User: What is the target?

Advisor: A DUF2190 family protein, or possibly one domain of it. The site is a face of beta strands with adjoining loops. All structures and binding effects here are computed, not measured.

User: The target sequence is: MANTFKLKTKPSLTTSLAAYYTVPSSTTAVVLGISLANITSGSVTADVLVVSDTSDTETNANTYLGKGLPIPAGGTLEIMQGNKLVLQTTDAIQAKASATSSVDLLISVMEIT

The starting two-helix minibinder, our first parent sequence, is: SSESSSLTEEQKEEKKQFQKQFAKAFKKMMKNIEKRASGGSEKLRKNLEKIYQKMQKNFQEFFEEEFARQRQRS

In silico complex, binder last:
Amino acid sequence: MANTFKLKTKPSLTTSLAAYYTVPSSTTAVVLGISLANITSGSVTADVLVVSDTSDTETNANTYLGKGLPIPAGGTLEIMQGNKLVLQTTDAIQAKASATSSVDLLISVMEIT
Amino acid sequence: SSESSSLTEEQKEEKKQFQKQFAKAFKKMMKNIEKRASGGSEKLRKNLEKIYQKMQKNFQEFFEEEFARQRQRS
């Protein structure tokens, strides 16, 4: 069993949900942190969705970690707040922002293979 | 948990190496954000430093839990 810590960054979310981290094959991922940074001078919102597309037992419904999360100008939000989210192969973290070129995403994860 | 948080010297070095790698990656990300940010960059920097501190705390707590689990294997 090997543990690999990764930091996934995605500058400039779009206004449509898209996956920015997908758990690799034969991997369990422990999501340790998700941060959202509003790099603009205006207020925006962001959505973060967990897509549960696992082949190990059952298909779970997709579930928001946060929807319409308000981020003021120059603000940041960290949504895990010390909690851990365990994902399996093909599960994904999707996100969007209310405006283009406004929110940067960072995901801190440990992958167990 | 009654598990002590003391680490061996090797485990302290592993923790230090992970923290250095994480700090380096985060610093690079902050520089990229600062190049693209509009508005007051000092407020954004302060908020990003707060996020960094939260994520480092989460990493430290998780690393100590993983160490406790691995000690039970020996």
């Amino acid at each position: 069993m090997a543990n690999t810590f990764k930091l996934k960054t995605k500058p400039s979310l779009t206004t449509s949900l898209a996956a920015y981290y997908t758990v690799p094959s034969s991997t369990t991922a422990v999501v340790l942190g998700i941060s959202l940074a509003n790099i603009t001078s205006g207020s925006v919102t962001a959505d973060v969705l967990v897509v549960s597309d696992t082949s190990d037992t059952e298909t779970n419904a997709n579930t928001y970690l946060g929807k319409g999360l308000p981020i003021p100008a120059g603000g940041t939000l960290e949504i895990m707040q010390g909690n851990k989210l365990v994902l399996q192969t093909t599960d994904a973290i999707q996100a969007k922002a209310s405006a283009t070129s406004s929110v940067d995403l960072l995901i801190s994860v440990m992958e167990i293979t | 948990s009654s598990e002590s948080s003391s680490l061996t010297e090797e485990q302290k070095e592993e923790k230090k190496q992970f923290q250095k790698q994480f700090a380096k990656a985060f610093k690079k990300m902050m520089k990229n954000i600062e190049k693209r940010a509009s508005g007051g960059s000092e407020k954004l920097r302060k908020n990003l430093e707060k996020i960094y501190q939260k994520m480092q705390k989460n990493f430290q707590e998780f690393f100590e839990e993983e160490f406790a689990r691995q000690r039970q294997r020996s």

Binder F26, in helix 1, touches target L106, and F62, in helix 2, touches target F5, V30, L32, K84 and M110. With F26M+F62V, do we lose affinity?

Advisor: No, predicted affinity is about the same. M26 keeps target L106, and V62 keeps L32, K84 and M110, so smaller hydrophobic residues seem adequate. The parent sequence stays.

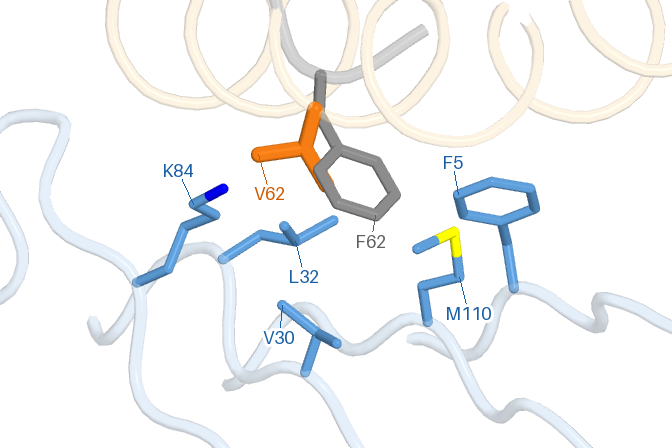
F62V by target F5, V30, L32, K84 and M110, with the old side chain gray, the new orange and the target blue. Each close-up shows one of several predicted models, with close polar atoms joined by dashes; only those that persist from model to model count as bonds in the text.

User: Binder loop residue A37 grazes target I39, while N47, in helix 2, lies against target T76 and hydrogen-bonds to the G74 backbone. Does A37Y+N47Y help, hurt or neither?

Advisor: It hurts predicted binding, and no reliable pose emerges. Either ring may be too bulky.

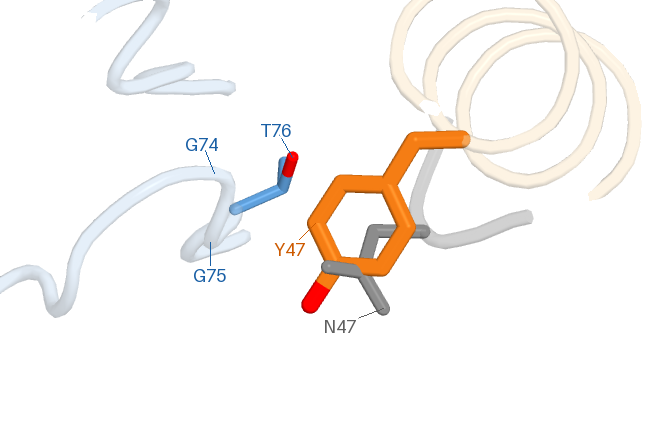
N47Y by target G74, G75 and T76.

User: R36, in helix 1, touches target P11 and I39 and salt-bridges D104. Binder K54 skims target E78. What does R36Y+K54Q do to the complex's strength?

Advisor: It weakens it in the model, leaving the placement uncertain. Tyrosine cannot supply that salt bridge, a plausible cause.

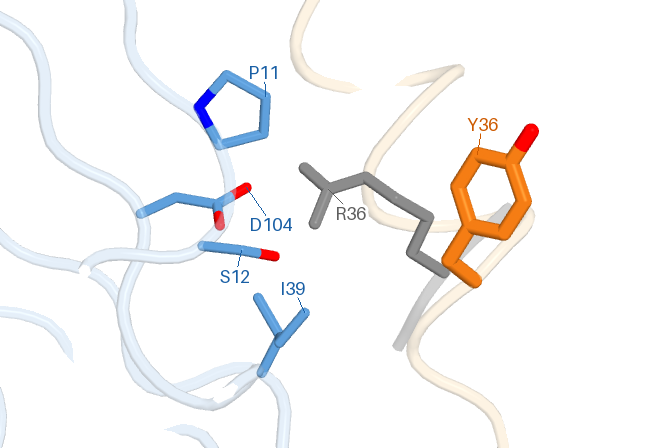
R36Y overlaid on the earlier pose, by target P11, I39 and D104.

User: I51, in helix 2, rests on target T76, L77 and E78. Would R36W+I51K, also replacing that arginine, raise or lower binding?

Advisor: Lower it, the prediction says, with no dependable pose. Losing the salt bridge or burying lysine's charge could each be responsible.

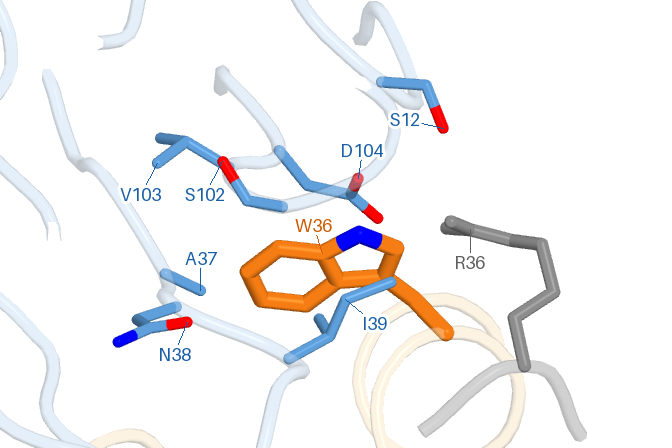
R36W overlaid on the earlier pose, by target A37, I39 and D104.

User: Binder R73, in the tail, has no lasting contact. Paired with another swap of the salt-bridging arginine, which way does R36N+R73N move binding?

Advisor: Downward, as modelled, again without a clear pose. Large and small neutral replacements both fare worse, suggesting R36's charge and reach matter, though none is tested alone.

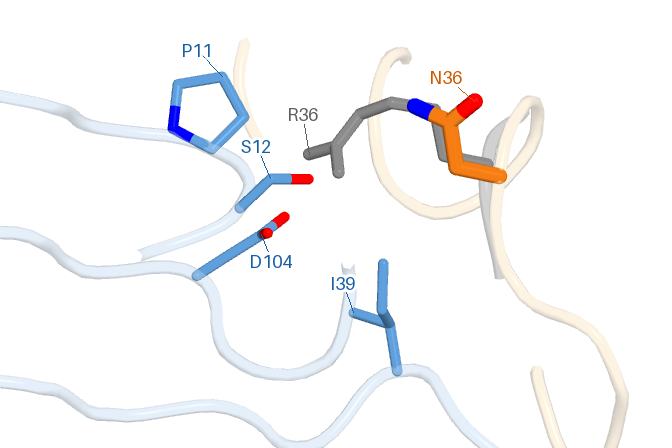
R36N by target P11, I39 and D104.

User: F18, in helix 1, contacts target F5, and M55, in helix 2, contacts target G33 and L106. Does F18S+M55Q cost affinity?

Advisor: No, predicted affinity rises greatly, and this becomes the parent sequence. S18 hydrogen-bonds to the target's F5 backbone, and Q55 meets target S108. Binder F22 gains target F5, and E14 reaches target A2 and N3. Removing a ring may let helix 1 settle against the strand, though the two changes cannot be separated.

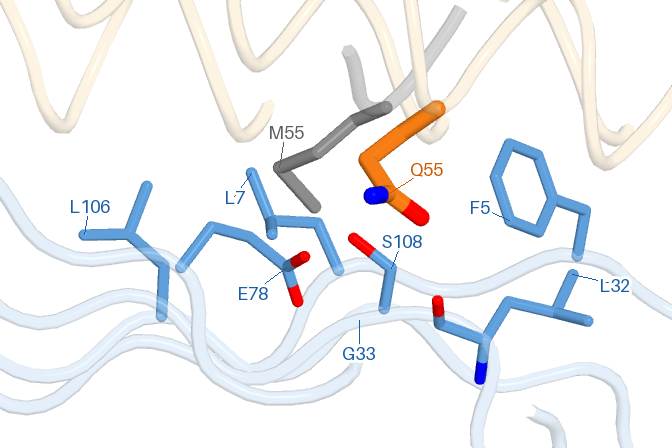
M55Q by target G33, L106 and S108.

User: Binder G40, in the loop, and R45 lack steady contacts, while F59, in helix 2, touches target F5 and M110. How do you rate G40P+R45K+F59L?

Advisor: It helps predicted binding, and all three carry forward. P40 meets target A73 and G74, L59 adds target L32, S108 and V109, and K45 stays uninvolved. Binder G39 gains a backbone hydrogen bond with target I39. Proline may stiffen the loop while leucine fits the sheet more closely.

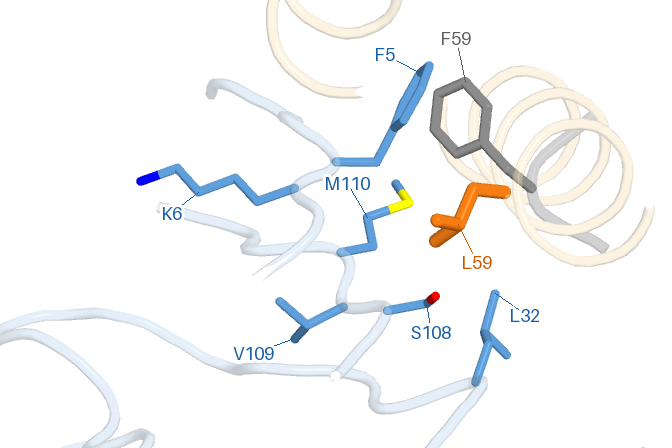
F59L by target F5, L32, S108, V109 and M110.

User: Binder F26 now touches target L7, and L48, in helix 2, covers target A37, T76 and L106. What does F26L+L48V do to the complex?

Advisor: It weakens it sharply in the model, with no trustworthy pose. Since methionine is tolerated at 26 in an earlier variant, shortening L48 is the likelier, though unproven, cause.

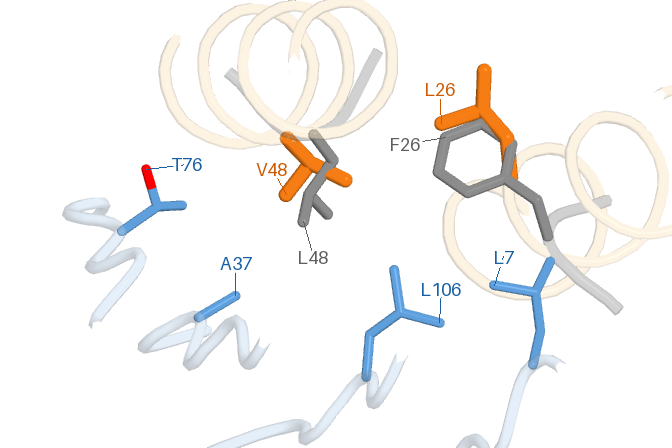
L48V and F26L by target L7, A37, T76 and L106.

User: Binder S18 bonds to the target's F5 backbone, and P40 lies on target A73 and G74. Would S18R+P40T raise or lower binding?

Advisor: Lower it greatly, by prediction, and the pose is unresolved. Arginine may crowd the strand, and threonine may loosen the loop.

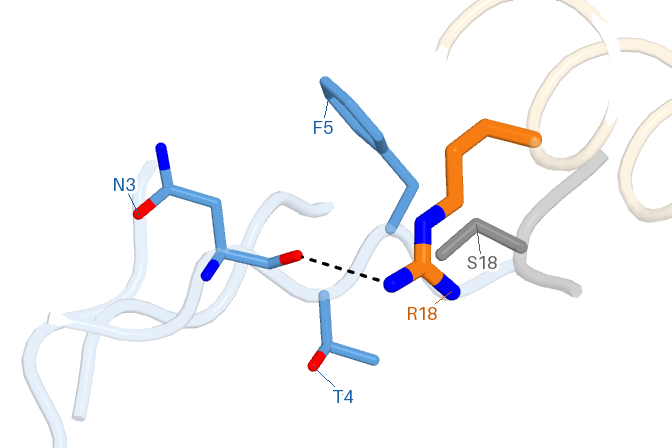
S18R by target N3, T4 and F5.

User: Binder G39 pairs backbones with target I39, I51 touches target S35 and T76, and N58, in helix 2, grazes target L32. Where does G39M+I51L+N58F take binding?

Advisor: Downward, in the model. M39 meets target T40, S41, A73 and G74, L51 trades T76 for E78, and F58 finds Q81 and G82. But binder E14, S18 and Q19 lose contacts along the target's first residues, which may outweigh those gains.

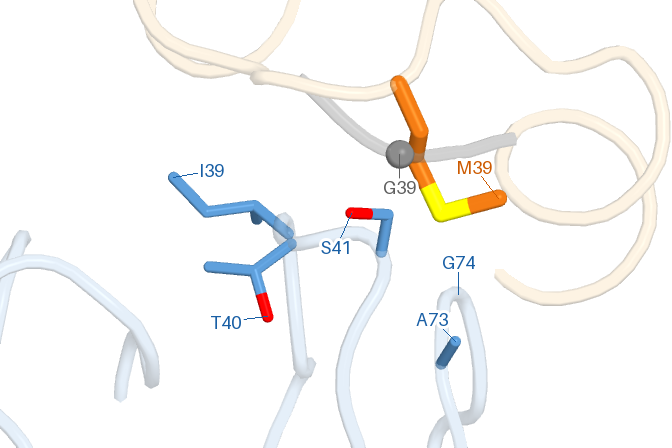
G39M by target I39, T40, S41, A73 and G74.

User: F22, in helix 1, spans target F5, K6, L7 and S108, and binder N47 touches target T76. Does F22V+N47D lose affinity?

Advisor: Yes, predicted affinity falls. V22 misses target S108, and D47 hardly reaches T76. Valine is probably too short to bridge the strands.

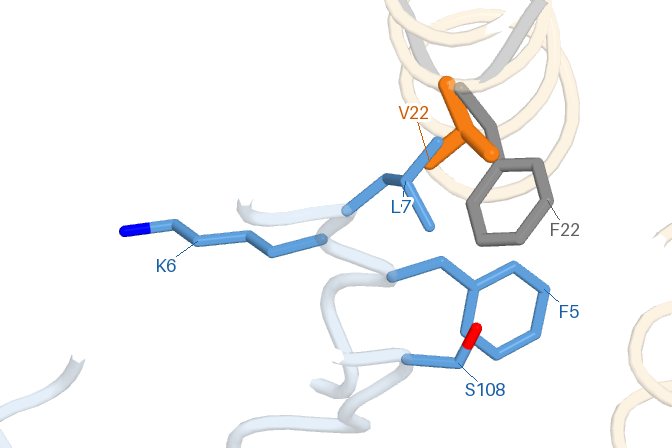
F22V by target F5, K6, L7 and S108.

User: Binder L59 nestles among target F5, L32, S108, V109 and M110. Pairing it with the strand-spanning F22, how does F22M+L59W rate?

Advisor: It badly hurts predicted binding. M22 loses target S108, and W59 keeps only F5. Tryptophan seems too large for leucine's place.

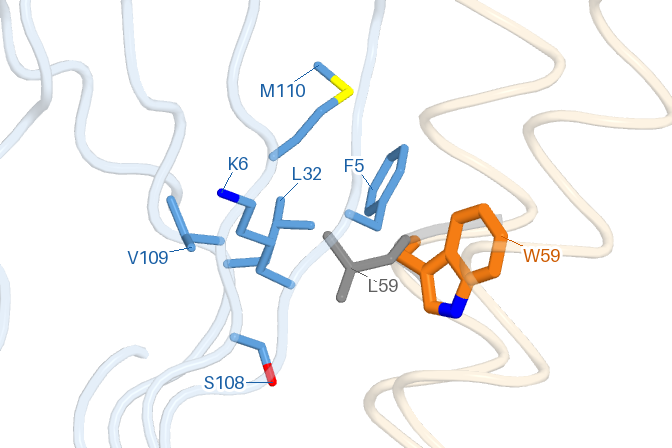
L59W by target F5, L32, S108, V109 and M110.

User: E66, in helix 2, lies on target M110 and I112. With F22 also replaced, what does F22D+E66K do to the complex?

Advisor: It weakens it greatly, as computed. D22 hydrogen-bonds to the target's L7 backbone but gives up F5, K6 and S108, while K66 only brushes N3. All three replacements of F22 lose S108, suggesting the ring's reach matters.

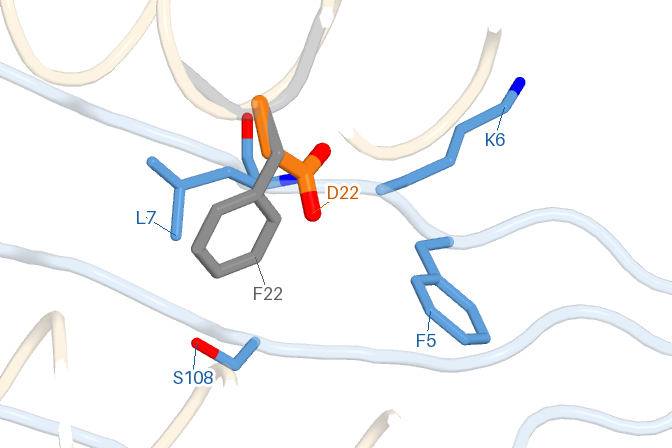
F22D by target F5, K6, L7 and S108.

User: F63, in helix 2, covers target N3, F5 and M110, near E66 on target M110 and I112. Would F63G+E66M raise or lower binding?

Advisor: Lower it, in the prediction. Both new residues make only glancing contact. Glycine removes a hydrophobic cover and may destabilize the helix.

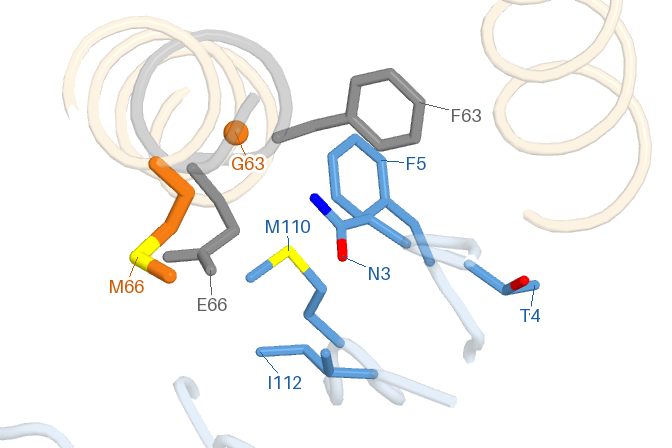
F63G and E66M by target N3, F5, M110 and I112.

User: K43, in helix 2, skims target A73 and G74, and E66 still touches target M110 and I112. Which way does K43L+E66L move binding?

Advisor: Upward, by prediction, making this the parent sequence. L43 has no stable contact, and L66 touches only target I112. Leucine may suit that greasy neighbor, but the contacts do not explain the gain.

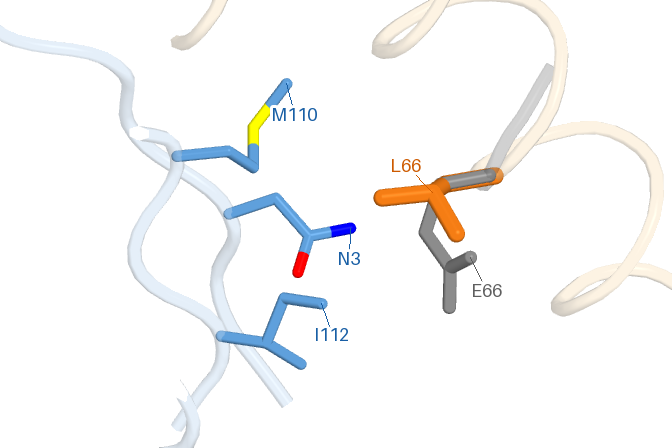
E66L by target N3, M110 and I112.

User: Binder loop residue S38 pairs backbones with target I39, I51 touches target S35, and N58 grazes target L32. Does S38K+I51L+N58F cost affinity?

Advisor: Yes, predicted affinity drops. K38 keeps the backbone bond, L51 adds target E78, and F58 meets G82. Binder S18 loses its hydrogen bond, as in the other variant containing I51L+N58F, so that pair may shift helix 1.

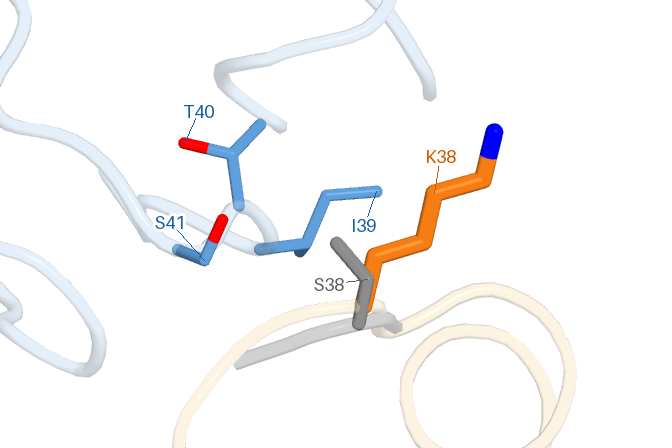
S38K by target I39, T40 and S41.

User: Which design is best overall?

Advisor: The one carrying F18S+G40P+K43L+R45K+M55Q+F59L+E66L, predicted to bind far better than the start, with a confidently modelled interface.

Its sequence is: SSESSSLTEEQKEEKKQSQKQFAKAFKKMMKNIEKRASGPSELLKKNLEKIYQKQQKNLQEFFEELFARQRQRS

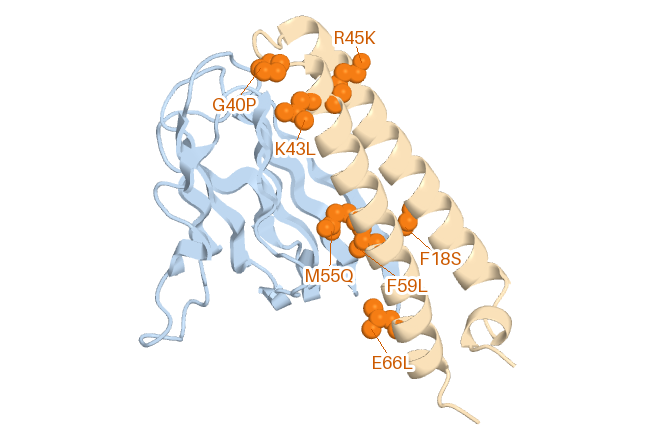
The final complex, with the target pale blue, the binder pale orange and changed side chains as orange spheres.

User: What does this target want from a binder?

Advisor: The predictions favor hydrophobic cover across the sheet: binder F22 over target F5, L7 and S108, L48 over A37 and L106, L59 among F5, L32 and M110, and F63 over F5 and M110. They favor a small hydrogen-bonding residue at binder 18, glutamine at 55, arginine at 36 facing target D104, a proline-containing loop pairing backbones with target I39, and leucines at 43 and 66. Positions 26 and 62 appear more forgiving.

They disfavor neutralizing R36, shrinking F22, L48 or F63, putting bulk at 18 or 59, and adding contacts at the expense of the target's first strand. Since every variant combines changes, each single-position preference remains an inference.